# Fitting a nanobody to an LLM class flavin-dependent oxidoreductase

A tryptophan sits in a loop just beyond a largely hydrophobic strand of our target, an LLM class flavin-dependent oxidoreductase from the Terrabacteria group. The starting nanobody meets this ring with its framework and CDR2, while CDR3 pairs with the strand, backbone to backbone.

Target sequence: MLPIVARQADAWHAFGSDDSLARKSRLLDQLAEKAGRDPNAILRSASLSLSRPWDQVRRRAAHLRAAGFGYLIAEWPSEGKGRLSEFVEKVLPELAG

Starting nanobody: QVQLQESGGGLVQAGGSLRLSCAASGTIAGYFGLGWYRQAPGKEREFVAAIGRGGSTDYADSVKGRFTISRDNAKNTVYLQMNSLKPEDTAVYYCAVLGIDLRRGTLDDYWGQGTQVTVSS

Predicted complex (target, then binder):
Amino acid sequence: MLPIVARQADAWHAFGSDDSLARKSRLLDQLAEKAGRDPNAILRSASLSLSRPWDQVRRRAAHLRAAGFGYLIAEWPSEGKGRLSEFVEKVLPELAG
Amino acid sequence: QVQLQESGGGLVQAGGSLRLSCAASGTIAGYFGLGWYRQAPGKEREFVAAIGRGGSTDYADSVKGRFTISRDNAKNTVYLQMNSLKPEDTAVYYCAVLGIDLRRGTLDDYWGQGTQVTVSS
């Protein structure tokens, strides 16, 4: 999958642990360069659960951003709208960079 | 990018049923949870129901027991089964996902174009 993404895709959504995603993202950099593409032309996204302790949410977002992921898709929190409001107020401002 | 397409709306008499569909497409189709919202004329958009990727569900109190949300991962589609419809359920129904742009520091909601549900008395 990654060689095809590196040659042809504008975006890539990935699954896995922080370490697995960091490794795949670095491999994608290498493959894109070998294919003659700017690795930064590929938008990288991953999933983020809002139903974990906020420190864990912050750490995952920071690790993914450092690994080159610019976009996260949040699952709708099982706790409902109140949890989302907390995220927007307490966490989201800290994820901006 | 994510693209969302609602379908299944229409005109129905009170007490009837409709099934709405939200088909997700684009780069990340089928890998995230979806929420349903609705907006009646002259009112703010309100939450209706949501289903997480793992299958957990949440419902607004006004629809509990009447609406059921489900998903078909093979089709990248989320369904809203609406039973025992009432005139107050009349609205444009939207599906949405919640995106976080880490480079801009913004929350982006991807919304579909909406599908009209009209319940006549």

All structures and effects on binding here are computed, and none has been tested by experiment. Numbering runs sequentially along each chain, with no antibody scheme. Each variant makes substitutions in the reference, the best nanobody so far, and replaces it only by outranking it.

## F32L, S56Y and I100W

What does a substitution in each CDR do? The predicted effect is negative. In the reference, F32 rests against target I73, S56 grazes target S78, and I100 lies against target L72 and F87. Tryptophan may be too bulky there, but the variant cannot be placed reliably, so the cause stays open.

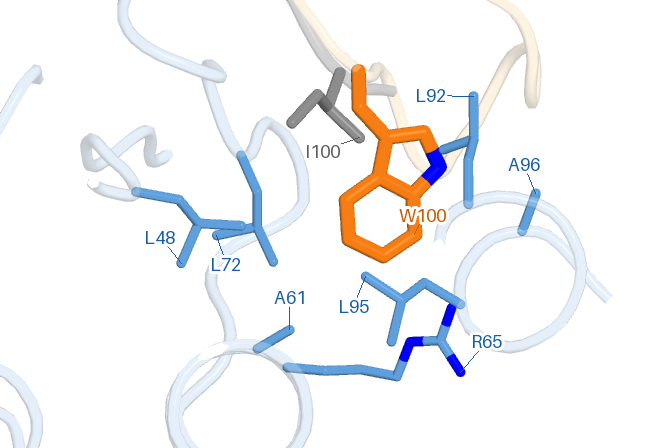
I100W, with the old side chain gray, the new one orange, and target residues including L72, L92 and L95 blue. Only one of the repeated predictions is pictured each time, with dashes for its possible hydrogen bonds; only those that persist from model to model count as bonds in the text.

## I100L, D108G and Y110W

What if the substitutions all fall in CDR3? The variant ranks lower. Leucine changes the branching that meets target L72 and F87, glycine loosens the loop, and tryptophan replaces a tyrosine that hydrogen-bonds to target Y71. Any could matter, and again no dependable binding geometry emerges.

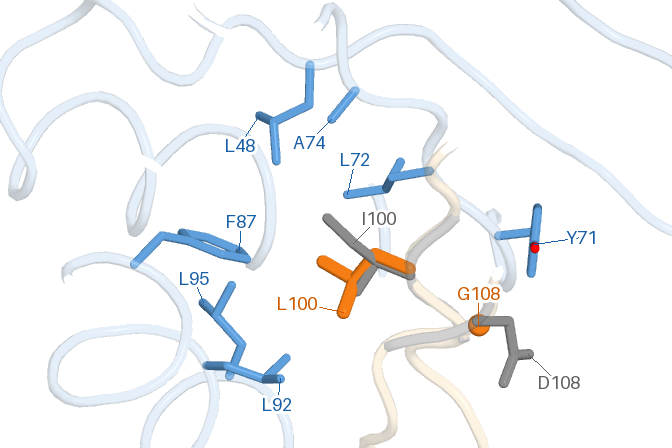
I100L and D108G with target Y71, L72 and F87.

## D58N and G105Q

How do amides at CDR2 position 58 and CDR3 position 105 fare? They are strongly favored by the calculation, and both are carried forward. Each old residue only skims the target. Now N58 hydrogen-bonds to target S78, while Q105 bonds to the backbone of target L92 and lies against target L92 and A96. Glutamine plausibly supplies reach that glycine lacks, though either substitution could drive the gain.

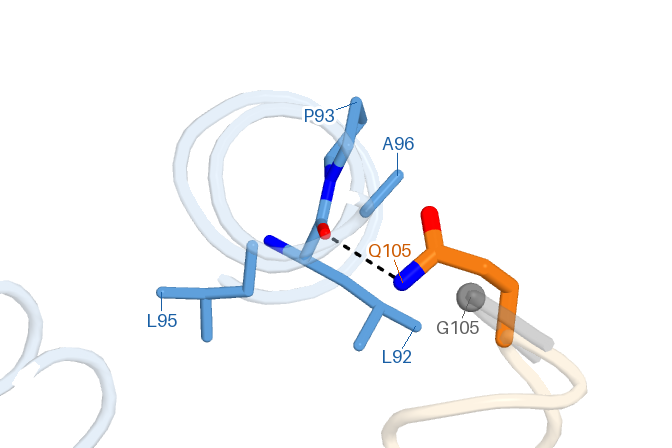
G105Q with target L92, P93, L95 and A96.

## G99I, T106S and D109A

What comes of enlarging one CDR3 residue and trimming two? This variant underperforms in silico. I99 gains packing against target Y71 and I73, and S106 hardly engages. Alanine gives up the contact D109 makes with target W76, and hydrogen bonds from binder Y37 and N58 disappear. These losses may outweigh the new packing.

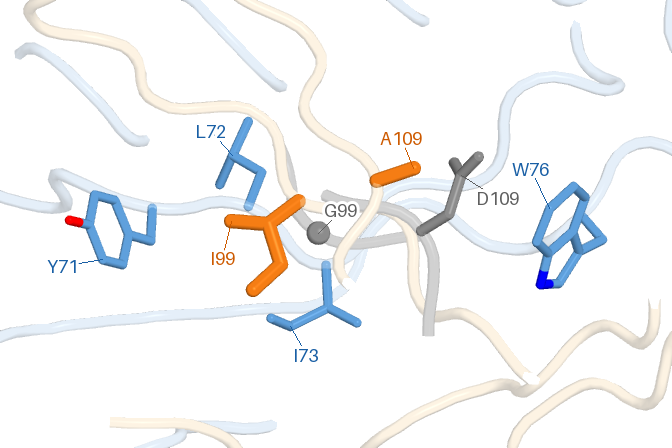
G99I and D109A with target Y71, I73 and W76.

## I28L, G33N and G99I

And if G99I comes with CDR1 substitutions instead? The variant is predicted to bind more tightly and becomes the reference. Where glycine scarcely reaches target E75, N33 lies along target I73, A74 and E75, bonding to the A74 backbone and, through its own backbone, to target W76. L28 keeps target Y71 but trades H13, L43 and I73 for A11. I99 packs as in the previous variant, suggesting that its companions make the difference.

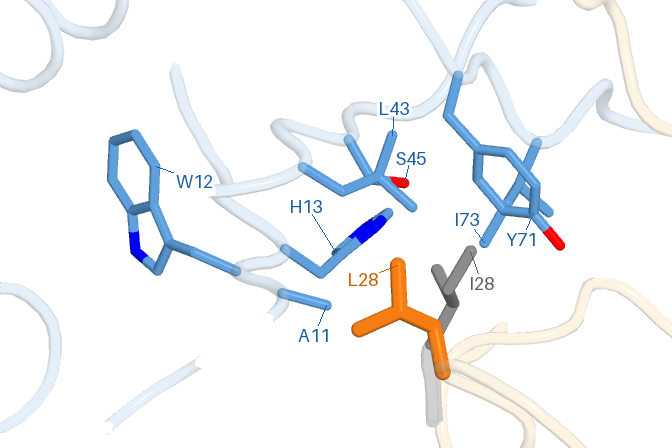
I28L with target A11, H13, L43 and Y71.

## L28I, N33G and I99V

Suppose we reverse those CDR1 substitutions and shorten residue 99? The result ranks far lower. I28 makes only glancing contact, G33 loses the hydrogen bonds, and V99 keeps target I73 but not Y71. The hold on the strand appears to loosen in several places at once.

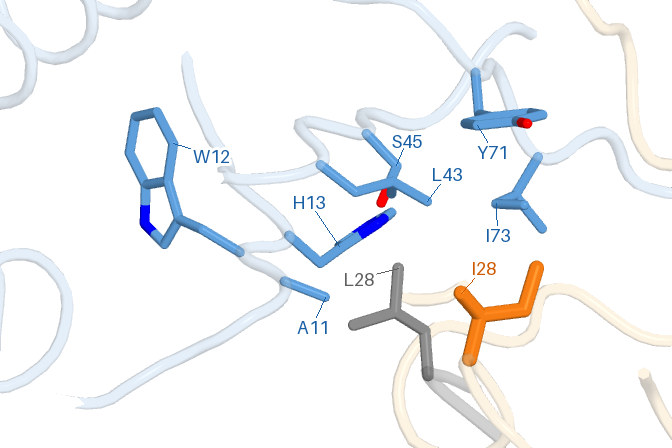
L28I with target A11, L43, Y71 and I73.

## F32L, N33D and R103G

How about an acid at 33, with smaller residues at 32 and 103? The calculation disfavors them. D33 brings negative charge close to target E75 and lacks the amide donor for the target A74 backbone, a likely penalty. L32 also largely withdraws from target I73, while CDR3 residue 103 is peripheral in either form.

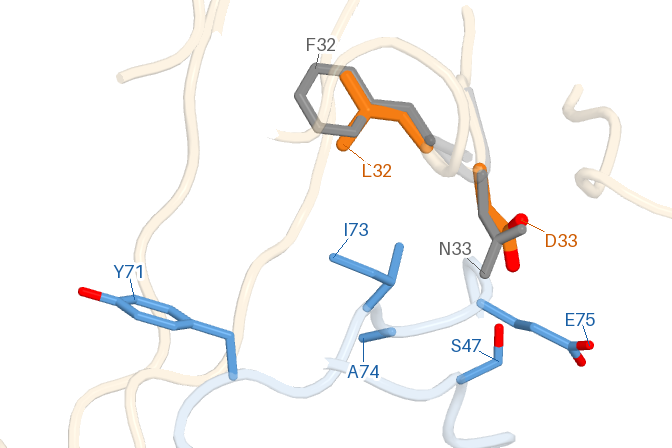
N33D and F32L with target I73, A74 and E75.

## L28M, L34P and L98V

What happens when three leucines are replaced? The ranking is essentially unchanged, and the reference stays. Flexible M28 adds target W12 and H13, P34 remains marginal, and V98 in CDR3 preserves contact with target A74, W76 and L84. Binder N33 loses its hydrogen bonds while binder A96 gains one to target W76, so gains and losses may cancel.

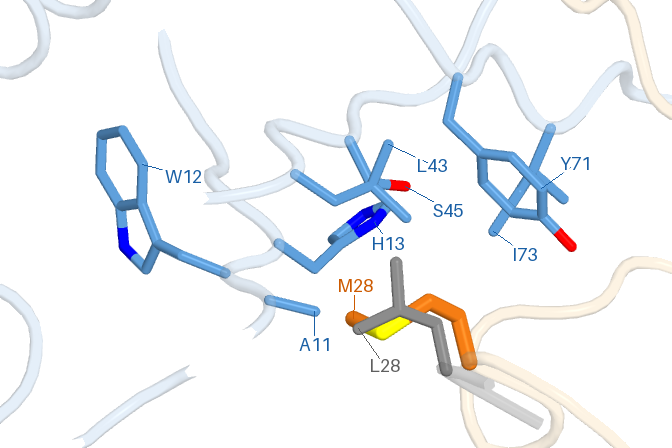
L28M with target A11, W12, H13 and Y71.

## G52S, R53F and D101R

What follows from reshaping CDR2 and reversing a CDR3 charge? The variant outperforms the reference in silico, and all three substitutions are kept. Each position goes from little or no contact to packing: S52 on target E75, F53 on target F15, and R101 on target Y71. Pairing aromatic rings is chemically sensible, as is laying arginine against tyrosine, but their contributions cannot be separated.

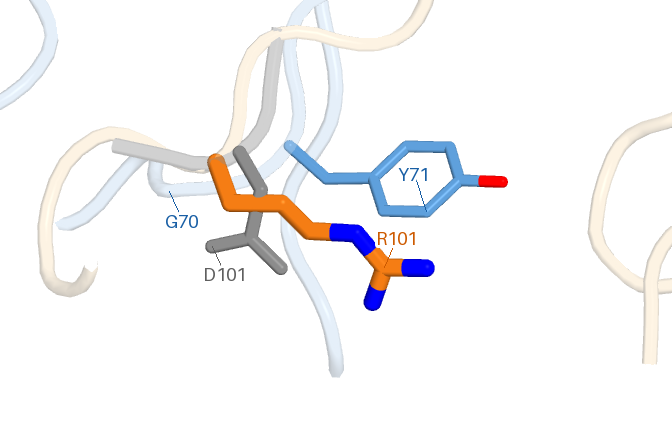
D101R with target G70 and Y71.

## L28Y, Y31M and F32V

Does it matter where CDR1 carries its rings? This arrangement is predicted to bind much more weakly. Y28 shifts from target A11 toward L43 and I73, M31 keeps target H13 but loses F15, and V32 hardly reaches target I73. A ring at 28 apparently cannot make up for those removed at 31 and 32.

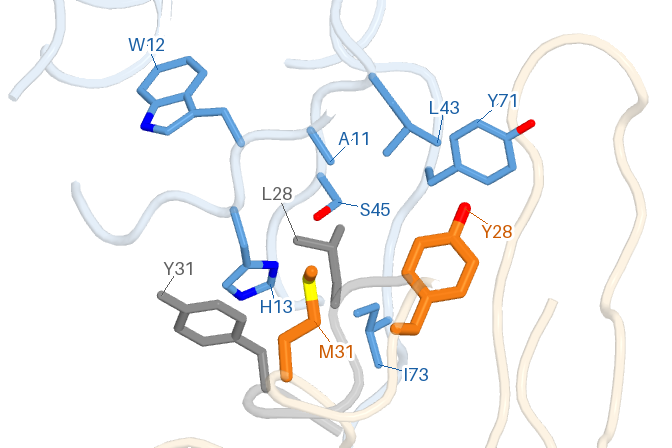
L28Y and Y31M with target A11, H13, L43 and I73.

## L34F, G35A and S52A

What about a little more bulk in CDR1 and one less hydroxyl in CDR2? The predicted effect is positive, making this the new reference. The methyl of A35 meets target W76, which glycine only brushes. F34 stays marginal, A52 eases away from target E75, and binder L28 picks up target W12 and H13. The gain may reflect both snugger packing on the tryptophan and a repositioned CDR1.

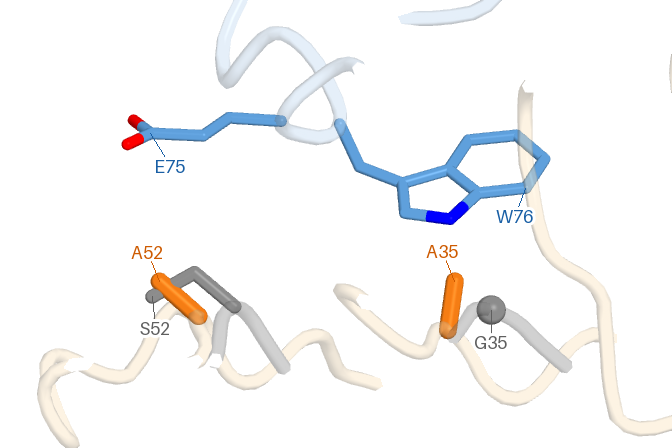
G35A and S52A with target E75 and W76.

## N33F and A35D

How does the site take a ring at 33 and an acid at 35? The variant ranks lower. F33 spreads over target S47, I73, A74 and E75 but loses asparagine's hydrogen bonds. D35 still meets target W76, although a carboxylate against that ring probably pays for shedding water.

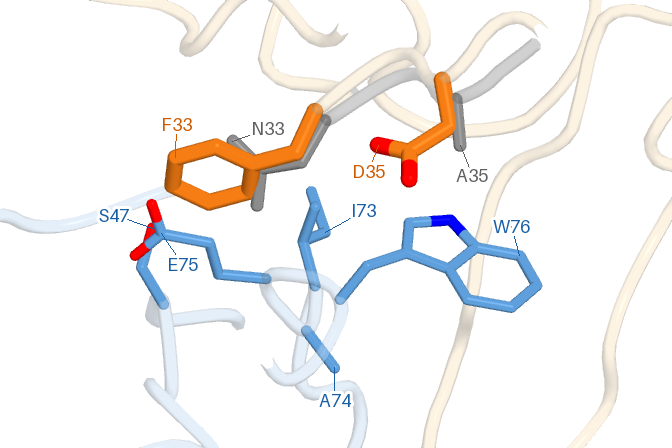
N33F and A35D with target S47, A74, E75 and W76.

## L28F, F34L and A35Y

And rings at 28 and 35, with leucine back at 34? They are strongly disfavored by the calculation. F28 adds target L43 and S45, Y35 retains target W76, and L34 makes no lasting contact. However, the backbones of binder T27 and N33 lose their bonds to target Y71 and W76, respectively. The extra bulk may displace CDR1.

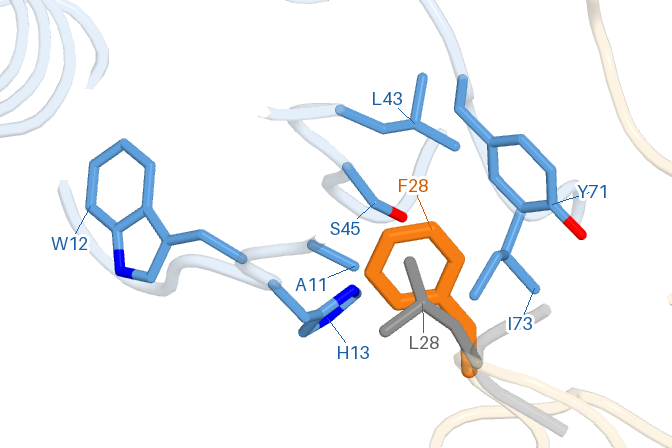
L28F with target W12, H13, L43, S45 and Y71.

## N33D, L102R and L107S

What do charges at 33 and 102 and a serine at 107 bring? The predicted effect is strongly negative. In the reference, CDR3 sets L102 against target R65, G70 and L72, and L107 against the target's helical L84, F87 and V88. The variant yields no trustworthy pose, so repulsion from target E75 and R65 and lost hydrophobic packing are only inferences.

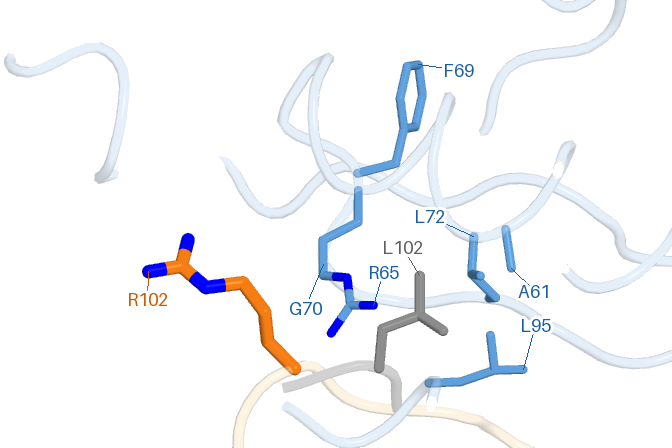
L102R with target R65, G70, L72 and L95.

## N33G and I99V

What if we shrink 33 and 99 while leaving L28 alone? The variant underperforms by a wide margin in silico. G33 keeps its backbone bond to target W76 but loses those to I73 and A74, and V99 retains target Y71 without I73. The pair is thus costly even without L28I, presumably because both side chains help hold the strand.

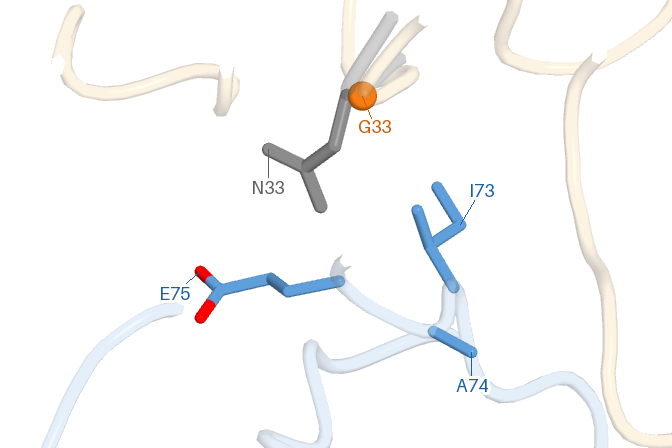
N33G with target I73, A74 and E75.

## Y31W, L98F and L102Y

How do three larger, aromatic side chains compare? Much weaker binding is predicted. W31 keeps target H13 and F15, F98 loses packing on target A74, and Y102 adds target A61 and L95. These local contacts hardly explain so large a drop, though binder T27 parting from target Y71 hints at a wider shift.

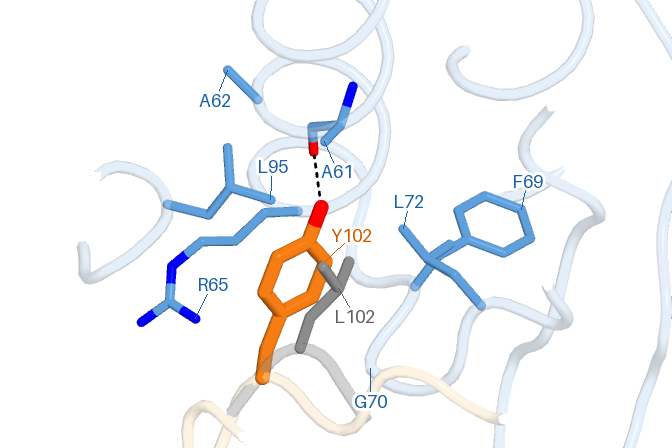
L102Y with target A61, R65, L72 and L95.

## N33G, A35G and Q105G

What does restoring three original glycines do? The calculation disfavors it. Residue 33 loses its hydrogen bonds, residue 35 its packing on target W76, and residue 105 its bond to the target L92 backbone. This fits a collective role for these side chains without apportioning it.

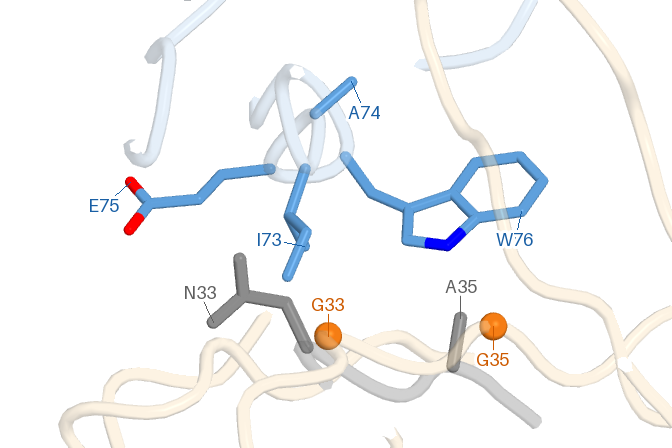
N33G and A35G with target I73, A74, E75 and W76.

## N33G, F34L and Q105G

And if A35 stays while 34 reverts instead? This variant also ranks below the reference. G33 retains the backbone bond to target W76, but the bonds to target I73, A74 and L92 go with the amides. Residue 34 is marginal either way. A new salt bridge from framework E44 to target K81 seems insufficient compensation.

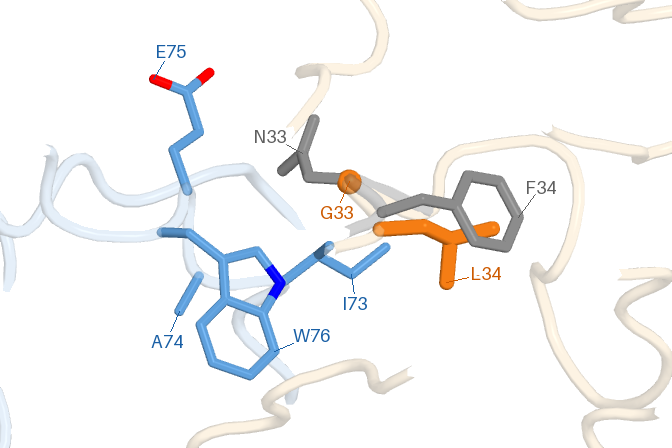
N33G and F34L with target I73, A74, E75 and W76.

## L28H, Y31L and F34Y

What results from redistributing polar groups across CDR1? The variant is predicted to bind more weakly. H28 bonds to target S45 and the H13 backbone but leaves target Y71. L31 keeps tyrosine's partners, Y34 stays peripheral, and binder F53 loses target F15. The new bonds may not repay the lost packing and the burial of histidine.

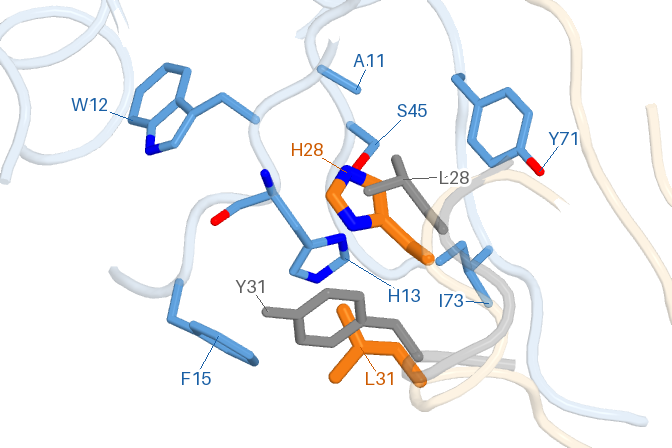
L28H and Y31L with target H13, F15, S45 and Y71.

## The resulting nanobody

The best design is the reference established by L34F, G35A and S52A. It ranks far above the start, has a confidently predicted interface, and carries I28L, G33N, L34F, G35A, G52A, R53F, D58N, G99I, D101R and G105Q.

Final sequence: QVQLQESGGGLVQAGGSLRLSCAASGTLAGYFNFAWYRQAPGKEREFVAAIAFGGSTNYADSVKGRFTISRDNAKNTVYLQMNSLKPEDTAVYYCAVLIIRLRRQTLDDYWGQGTQVTVSS

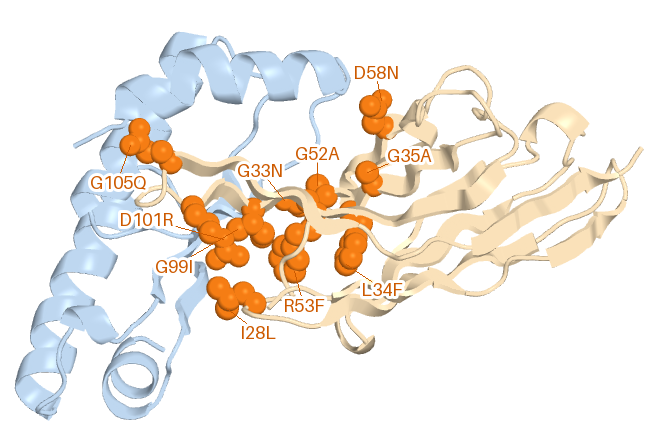
The final complex, with the target pale blue, the binder pale orange, and side chains that differ from the start as orange spheres.

## What does this target want from a binder?

Because substitutions come in groups, preferences at single positions are inferences. The predictions favor a CDR3 whose backbone at 98, 100 and 102 pairs with target A74, L72 and G70. Aliphatic side chains accompany this pairing: leucine or perhaps valine at 98, isoleucine at 99 and 100, and leucine at 102 and 107. Amides suit the available backbone groups, with N33 reaching target I73 and A74, and Q105 reaching target L92.

Around target W76, the calculation favors a small alanine at 35 alongside binder Y37, A96, L98 and W111. It prefers leucine or perhaps methionine at 28, and aromatic residues at 31, 32 and 53 to cover target H13, F15 and I73.

Disfavored variants suggest avoiding acids at 33 and 35, glycine or phenylalanine at 33, polar replacements for L102 and L107, and rings at 28, 35, 98, 100 or 102. Extra contact from a larger side chain is no assurance of tighter predicted binding, especially when backbone hydrogen bonds are lost with it.